# Fitting a helical minibinder to a DUF4376 domain-containing protein

How do you grip a protein surface where charged side chains, amides, glycines and oily groups lie side by side? Polar groups give up water when they are covered and need a partner in return, while nonpolar groups need a close fit. This is the problem posed by a largely helical site on our target, a DUF4376 domain-containing protein from Escherichia coli.

Target sequence: TGEKLVITGPGPLPSSVTTEPPGTSADVYRDGQWVTDLSAARGIKNGEINDWRNRMENAGYIMEYNGRKWDYGKATQDRLEPSVTAARAGKLPAEFFWTDAENNDVPMSADELIALSEAVGEAMFKKGLEIHIRQREMKKELAGMDNAGEIMKFTPGWKTT

The binder has 75 residues and meets the site with two helices.

Starting binder: MSKYQKKRKINLIFLELRNAAQDALDDALDEAFKELKDKGFSGSAYRKVQDAYYKVRDKVFKKIKKEKEKALKEV

Folding the sequences together gives this model.
């Protein structure tokens, strides 16, 4: 029928219960009150940290290389790969160009494209390492919290400043 | 147990599974990077290990998502 448990039990409801998707709340209803399940709270916040990592790994970034700003990231690497393969094989088209982060089409020789690809690869590795380290930092921080309210307030992100 | 409560348990179980898988994969990555550093490998080796980690992780997470969806349909 699509009917769900009536949320308006005898006690006051946490405001988040009415807006949360089913099965994602750390709160359970006990003895007329909503209480936080500490284990569920830790799991939810660990999941948010893991989701943050996935978002950062799929994001686009900008690097400086040879006086220009260039996009890099997983999508950029995927687009570069066929052209770099052609360049290594001596089959790069004669009027080839690659577009920088400021939307300028920059003419590229095979050697220049290969060098750019290497710079992109290094930038991607360094960013991936930064993301990995930050994720581990956040999980350690979360693991040190013993208060459910503190845990549920934790928001994954880069360090400020 | 209500449908809401059943789905909540399923969501939490698969969340825990995904979290455990992420932790195990990240521990393996840390160990692989440590080995590369100890043996003096170049940055290109680190990149190849990182790329393999992404590919394996994507496959694991797709499987977990598929199994979670199957479990939710049975509620």
């Amino acid at each position: 029928t699509g009917e769900k448990l009536v949320i308006t039990g005898p006690g006051p409801l946490p405001s988040s219960v009415t807006t949360e998707p089913p099965g994602t709340s750390a709160d359970v209803y006990r003895d007329g009150q909503w209480v936080t399940d500490l284990s569920a709270a830790r799991g939810i916040k660990n999941g948010e940290i893991n989701d943050w990592r996935n978002r950062m790994e799929n994001a686009g970034y900008i690097m400086e290389y040879n006086g220009r700003k260039w996009d890099y990231g997983k999508a950029t690497q995927d687009r570069l790969e066929p052209s770099v393969t052609a360049a290594r094989a001596g089959k790069l088209p004669a009027e080839f160009f690659w577009t920088d982060a400021e939307n300028n089409d920059v003419p590229m020789s095979a050697d220049e494209l290969i060098a750019l690809s290497e710079a992109v690869g290094e930038a991607m590795f360094k960013k991936g390492l930064e993301i990995h380290i930050r994720q581990r930092e956040m999980k350690k921080e979360l693991a040190g919290m013993d208060n459910a309210g503190e845990i549920m307030k934790f928001t994954p992100g880069w360090k400020t400043t | 147990m209500s449908k809401y409560q059943k789905k909540r348990k399923i969501n939490l179980i698969f969340l825990e599974l995904r979290n455990a898988a992420q932790d195990a994969l990240d521990d393996a990555l840390d160990e692989a990077f440590k080995e590369l550093k100890d043996k003096g490998f170049s940055g290109s080796a680190y990149r190849k290990v990182q790329d393999a980690y992404y590919k394996v992780r994507d496959k694991v997470f797709k499987k977990i998502k598929k199994e979670k969806e199957k479990a939710l349909k049975e509620v």

Every structure and every effect on binding described here is computed rather than measured. Each round edits the best design so far, called the template, and is judged against it.

## Helix 1 beside target S39

Q: In the computational model, does E16Q tighten or loosen the complex with the target?

A: It tightens the modelled complex. Binder position 16, on helix 1, only grazes target S39 as either glutamate or glutamine. Elsewhere, binder N19 loses a hydrogen bond to the backbone of target G47, and binder Y54 parts from target E57. Removing a negative charge may help, but the contacts do not explain the gain. E16Q enters the template.

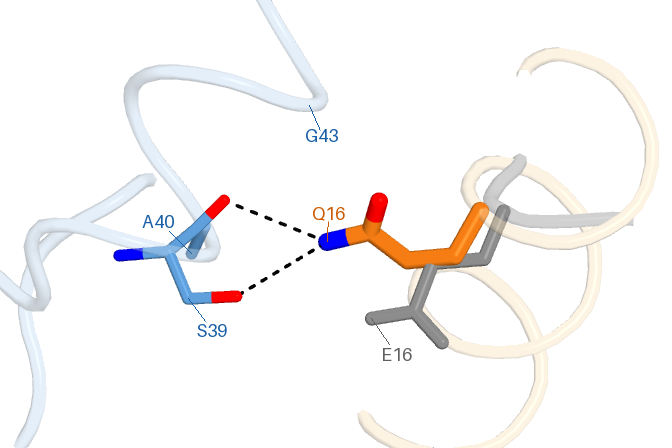
E16Q beside target S39, A40 and G43, with the old side chain gray, the new one orange and target residues blue. Dashes in these pictures mark polar contacts in a single prediction; the text goes by what most predictions agree on, which may be fewer bonds.

## Helix 2 and the surface around target F125

Q: Suppose R47N is present. Does the design become a poorer binder?

A: Yes, a poorer one is predicted. Binder R47 forms a salt bridge with target E118 and lies against target G121 and F125. The shorter, neutral asparagine meets target Q77 instead, and the binder shifts, suggesting that arginine's reach or charge helps to position helix 2. The template keeps R47.

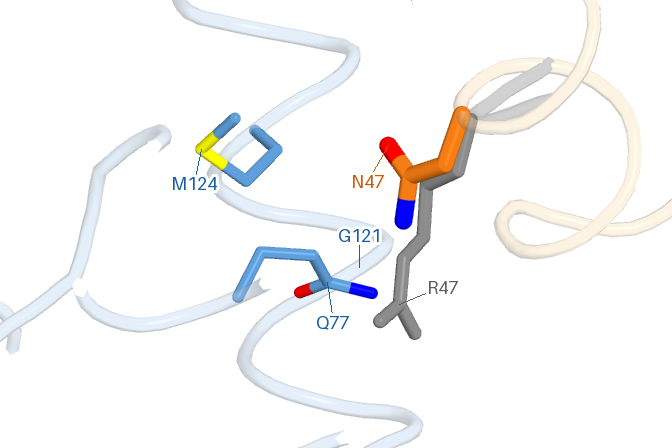
R47N with target Q77, G121 and M124, the old binder overlaid on the new pose.

Q: If you try Q50M, what outcome for binding do you anticipate?

A: The prediction is an improvement. Binder Q50 rests on target F125 and hydrogen-bonds to its backbone. Methionine gives up that bond but touches both F125 and target G128. Glycine has no side chain, so it plausibly leaves a hollow that a flexible, nonpolar chain can fill. Binder N19 also regains its bond to target G47, and binder R47 pairs with target E122. Q50M is carried forward.

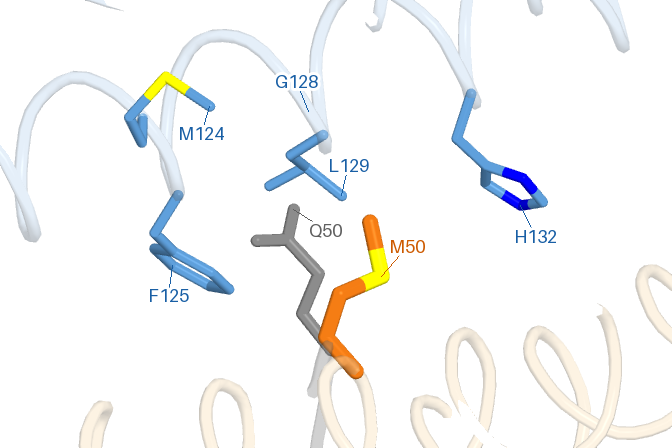
Q50M among target M124, F125, G128, L129 and H132.

Q: Does M50N weaken or strengthen the association?

A: It greatly weakens the predicted association. Asparagine still touches target F125 but no longer G128, and it is probably too short and polar for this spot. Binder Y54 gains hydrogen bonds, while binder Q16, N19 and D26 lose some. M50 stays.

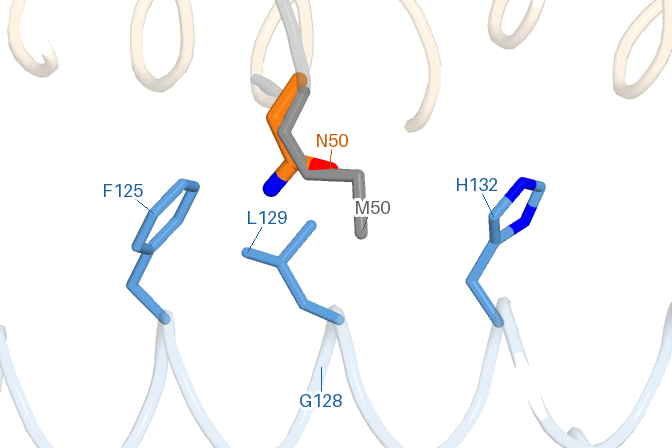
M50N with target F125, G128, L129 and H132.

Q: Does Y46F improve complementarity at the interface?

A: No, computed binding is about the same. With or without its hydroxyl, this helix 2 ring leans on target F125, so the hydroxyl seems to contribute little. The template retains Y46.

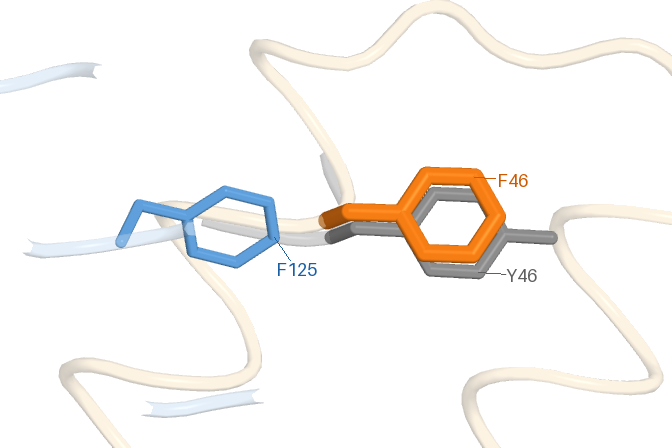
Y46F next to target F125.

Q: Assume M50I is introduced. Is binding predicted to drop?

A: Yes, it is predicted to drop sharply. Isoleucine keeps the contact with target F125 but loses G128, the binder moves, and binder Y53 loses its hydrogen bond to target R53. Being nonpolar is evidently not enough. Of the residues tried here, only methionine reaches G128, probably because it is long, flexible and unbranched. It remains in place.

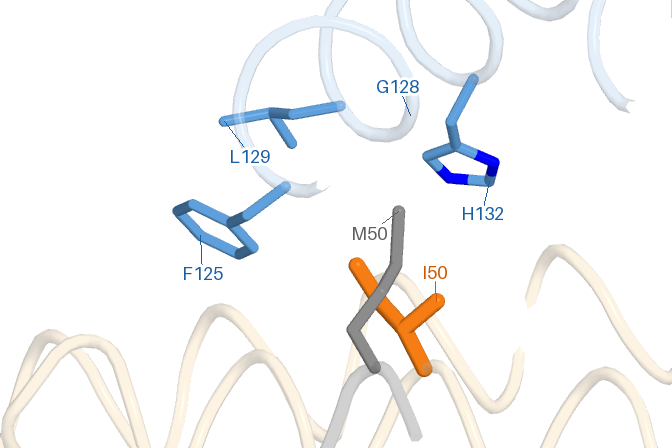
M50I with target F125, G128, L129 and H132.

Q: Does R47M make the modelled complex tighter or looser?

A: The modelled complex loosens. Methionine preserves arginine's contact with target F125 but cannot replace its salt bridge to target E122, and binder Y53 again loses its bond to target R53. This suggests that arginine's charged tip matters as well as its stalk. R47 stays.

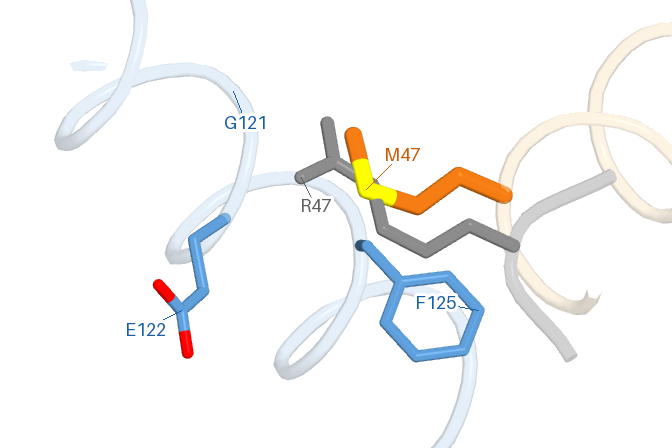
R47M near target G121, E122 and F125.

## Along the face of helix 1

Q: Suppose the binder carries Y4T/N19F/D26W. Is it a poorer binder?

A: Yes, it is predicted to be poorer, and it sits on the target differently. Binder position 4 has no stable partner before or after. Binder N19 hydrogen-bonds to target N50 and the backbone of G43 and G47, whereas F19 lies against target L129. Binder D26 forms salt bridges with target R53 and R136 and a hydrogen bond to Q135, whereas W26 simply rests on target R136, E137 and K140. Either polar loss could be responsible, and the template is unchanged.

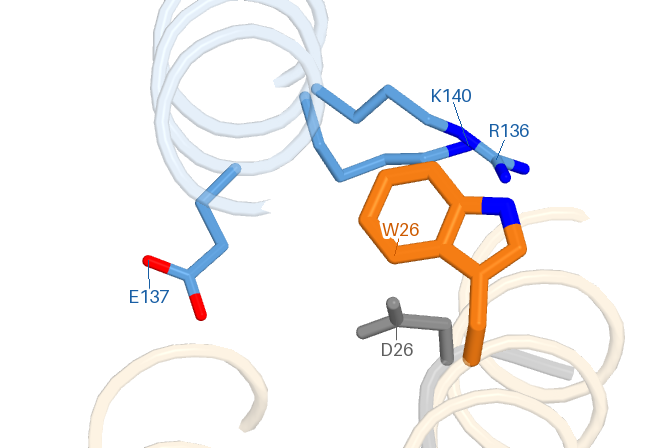
D26W with target R136, E137 and K140, the old binder overlaid on the new pose.

Q: What do you expect L29D to do to binding?

A: Predicted binding declines. Like leucine, aspartate touches target H132, and it adds a salt bridge to target R53. However, the binder shifts. Although binder F33 gains contacts, binder D26 stops nestling against target H132 and R136, and binder N19 loses its bond to target G47. The new ion pair apparently does not repay the rearrangement, so L29 is kept.

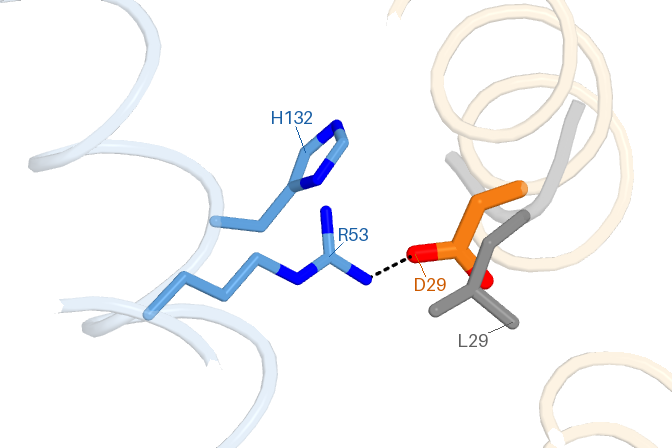
L29D with target R53 and H132, the old binder overlaid on the new pose.

Q: Does K9A/L12F/F61M weaken or strengthen the association?

A: It strengthens the computed association. Binder positions 9, on helix 1, and 61, on helix 2, make no lasting contact with the target in either form. Position 12 lies against target A40 as both leucine and phenylalanine. The ring may cover that alanine better, or the other edits may act within the binder, but the contacts do not say which. All three edits join the template.

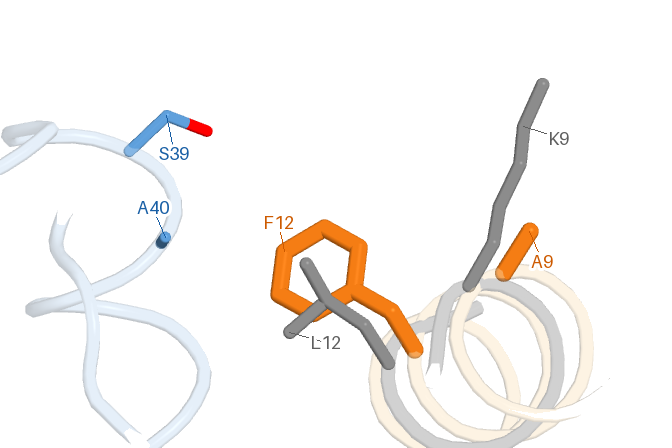
L12F and K9A, shown with target S39 and A40.

Q: Does F12M/L15W/N19T make the two surfaces fit better?

A: No, predicted binding is much worse. Binder position 12 loses target A40. W15 keeps leucine's contacts with target G43 and I44 and adds P22. T19 merely brushes target N46 and N50, without asparagine's hydrogen bonds. The binder shifts, and its R18 loses a salt bridge to target D51. The missing hydrogen bonds are a plausible cause, though this round cannot isolate them. None of the edits is kept.

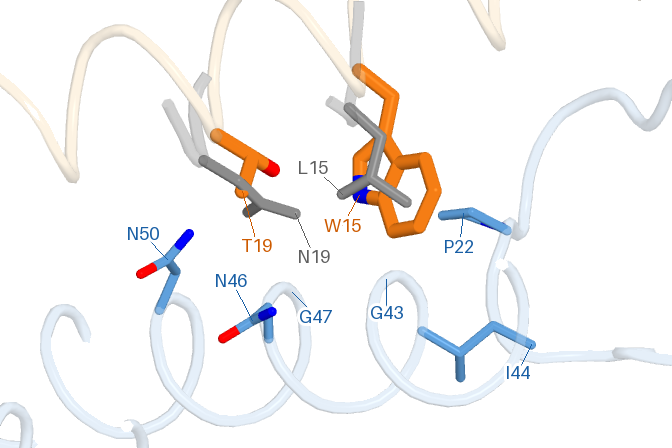
L15W and N19T with target P22, G43, I44, N46, G47 and N50.

Q: Assume R8S/N19L/D30E is introduced. Is binding predicted to fall?

A: Yes, it is predicted to fall a long way. Binder position 8 loses only glancing contact with target T24 and S25. E30 preserves aspartate's hydrogen bond to target H132 and salt bridge to R136. L19 still touches target N46, but leucine's side chain, though similar to asparagine's in size, cannot hydrogen-bond. Nearby, binder F12, L15 and R18 lose contacts too. N19L is the likeliest suspect, without being proven so, and the template stands.

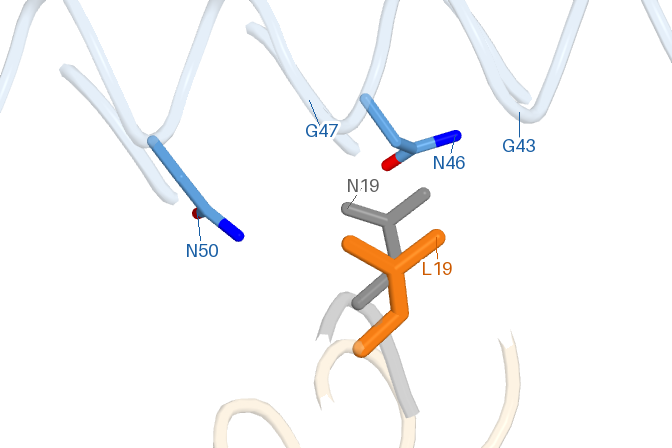
N19L among target G43, N46, G47 and N50.

## Around target R53 and N50

Q: In the model, does R57V tighten or loosen the complex?

A: It loosens the modelled complex considerably. Binder R57, on helix 2, sits near the like charge of target R53 but forms a salt bridge with target E57. Valine removes both the repulsion and the bridge, scarcely reaching R53, and the binder shifts. The attraction appears to be worth more than the repulsion costs. R57 stays.

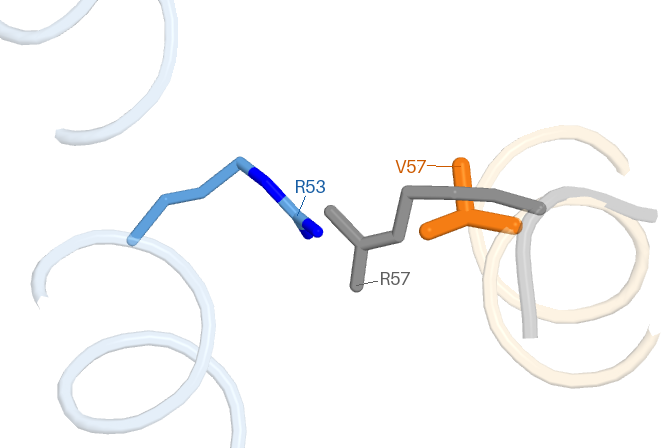
R57V with target R53, the old binder overlaid on the new pose.

Q: Suppose Y4F/Q22N/L29Y is present. Does the design bind more poorly?

A: No, it is predicted to bind about as well as before. On helix 1, the ring at position 4 moves from target T19 to P22. N22 keeps glutamine's contact with target N50 and hydrogen bond to R53, and Y29 rests on target H132 as leucine does. Target K139 trades binder D23 for D26 as its salt-bridge partner. Similar interactions seem to give a similar result, and the edits are not adopted.

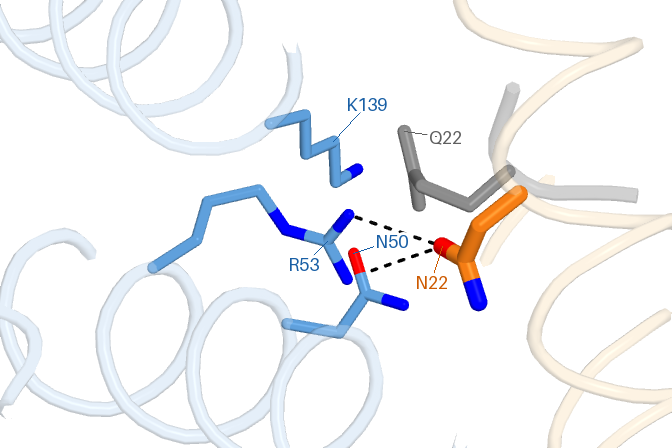
Q22N with target N50, R53 and K139.

Q: If you try R8Q/N19F/D30Q, what outcome do you anticipate?

A: A steep decline is predicted. The variant cannot be placed reliably on the target, so its contacts are unknown. In the template, binder R8 only skims the target, N19 makes its hydrogen bonds, and D30 pairs with target R136. Phenylalanine cannot supply those bonds, nor glutamine that charge, so either or both may contribute. The template is unchanged.

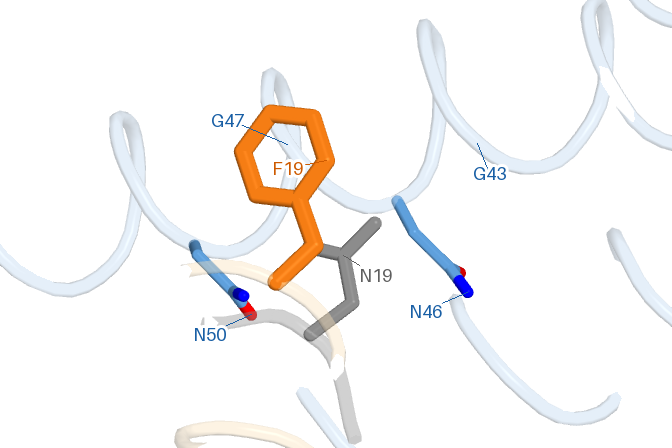
N19F with target G43, N46, G47 and N50.

Q: Is the association weaker or stronger with Q22R/R47D/R57N?

A: It is far weaker in the prediction, again with no trustworthy arrangement to inspect. The template's contacts offer clues. Q22R puts a positive charge where glutamine bonds to the positive target R53, R47D removes the long chain lying on target G121 and F125, and R57N removes the charge paired with target E57. Any of these could hurt, and none is kept.

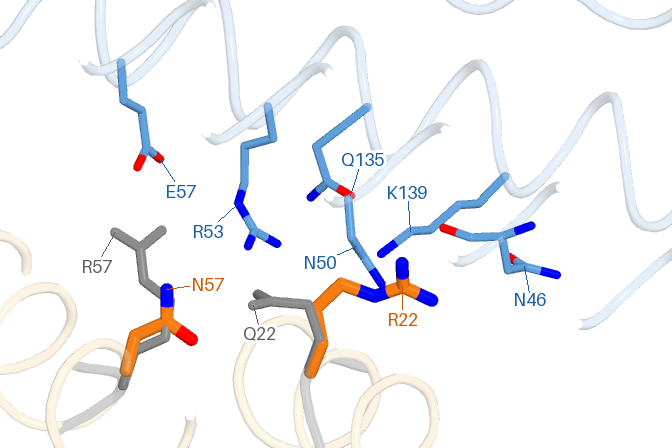
Q22R and R57N with target N50, R53, E57 and K139, the variant overlaid on the earlier design's pose.

Q: Does Q22H improve complementarity with the target?

A: No, modelled binding is essentially unchanged. Like glutamine, histidine lies against target N50 and hydrogen-bonds to target R53. Together with the N22 variant, this suggests that several hydrogen-bond acceptors can serve here. The template keeps Q22.

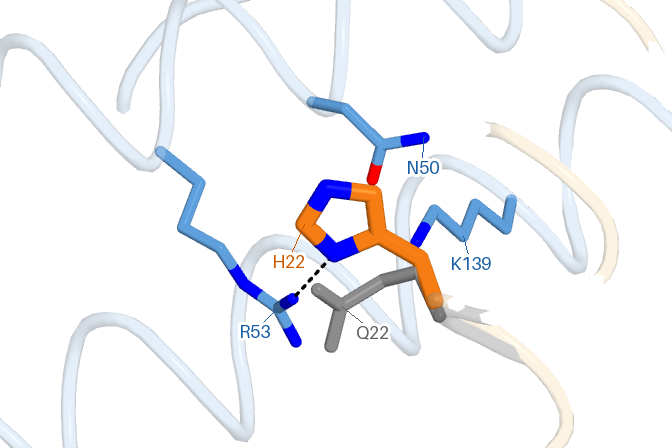
Q22H beside target N50, R53 and K139.

## The flanks, near target G121 and A40

Q: Assume R47Y is introduced. Is binding predicted to drop?

A: Yes, the predicted drop is large. In this template, binder R47 rests on target G121 and F125 and hydrogen-bonds to the G121 backbone. Tyrosine instead touches target Q77 and bonds to D78 as the binder shifts. As with asparagine, contacts near Q77 seem a poor substitute for those arginine makes. R47 stays.

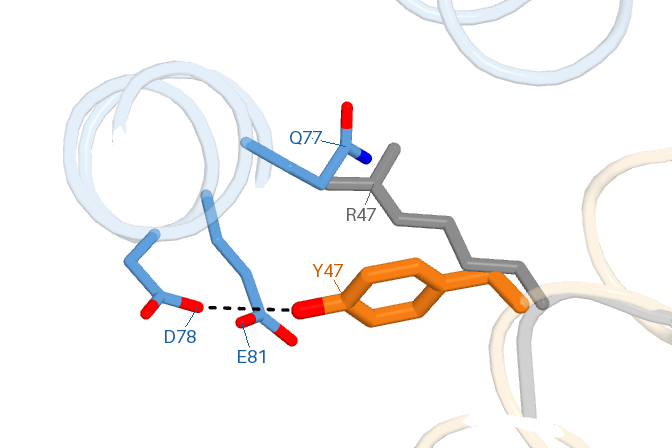
R47Y with target Q77, D78 and E81, the old binder overlaid on the new pose.

Q: Does F12M on its own tighten or loosen the modelled complex?

A: Neither; the modelled complex is about as tight as before. Methionine keeps phenylalanine's contact with target A40 and adds I44, so a ring appears unnecessary at this helix 1 position. It also points to L15W, N19T or the combination of edits as the trouble in F12M/L15W/N19T. The template retains F12.

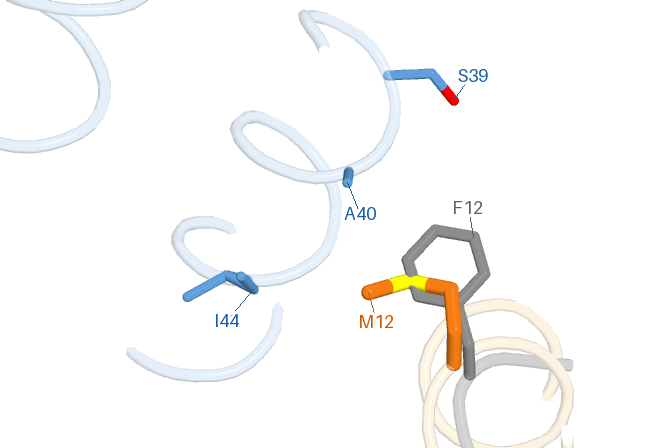
F12M near target S39, A40 and I44.

## The whole interface

The best design overall carries K9A/L12F/E16Q/Q50M/F61M. It is predicted to bind far better than the starting binder, and its interface is modelled with confidence.

Final binder: MSKYQKKRAINFIFLQLRNAAQDALDDALDEAFKELKDKGFSGSAYRKVMDAYYKVRDKVMKKIKKEKEKALKEV

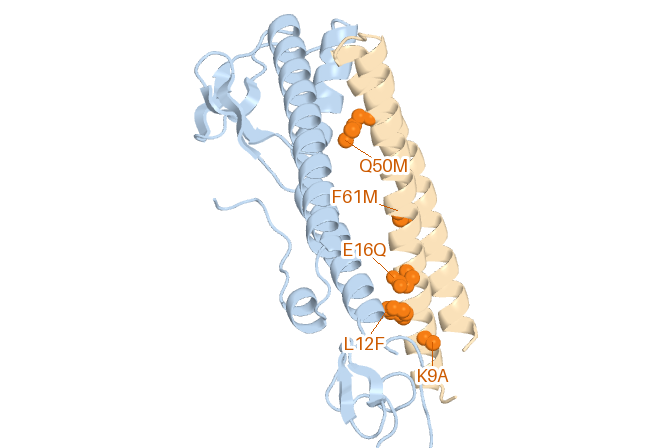
The final complex, with the target pale blue, the binder pale orange and side chains that differ from the start as orange spheres.

On binder helix 2, the predictions favor methionine at position 50, reaching across target F125 and G128, over glutamine, asparagine or isoleucine. They favor arginine at 47, whose stalk lies on target F125 while its tip finds a polar partner, and arginine at 57, paired with target E57. Single edits support each of these preferences.

On helix 1, they favor asparagine at 19, bonded to target N50 and the backbone of G43 and G47. Every variant replacing it fares worse, though always alongside other edits. Glutamine is preferred to glutamate at 16. There is more freedom at 12, which takes phenylalanine or methionine, and at 22, which takes an amide or histidine. Position 29 suits leucine, and apparently tyrosine, better than aspartate.

The final model also has binder L15 against target G43 and I44, binder R18 paired with target D51, and binder D23, D26, D27 and D30 facing the target stretch that bears H132, R136 and K139. None of these is tested alone, so keeping them is a cautious choice. Above all, the predictions favor leaving the reach and chemistry of the main anchors intact: avoid a short or branched chain at binder position 50, the loss of arginine at 47 or 57, and side chains at 19 that cannot reproduce asparagine's hydrogen bonds.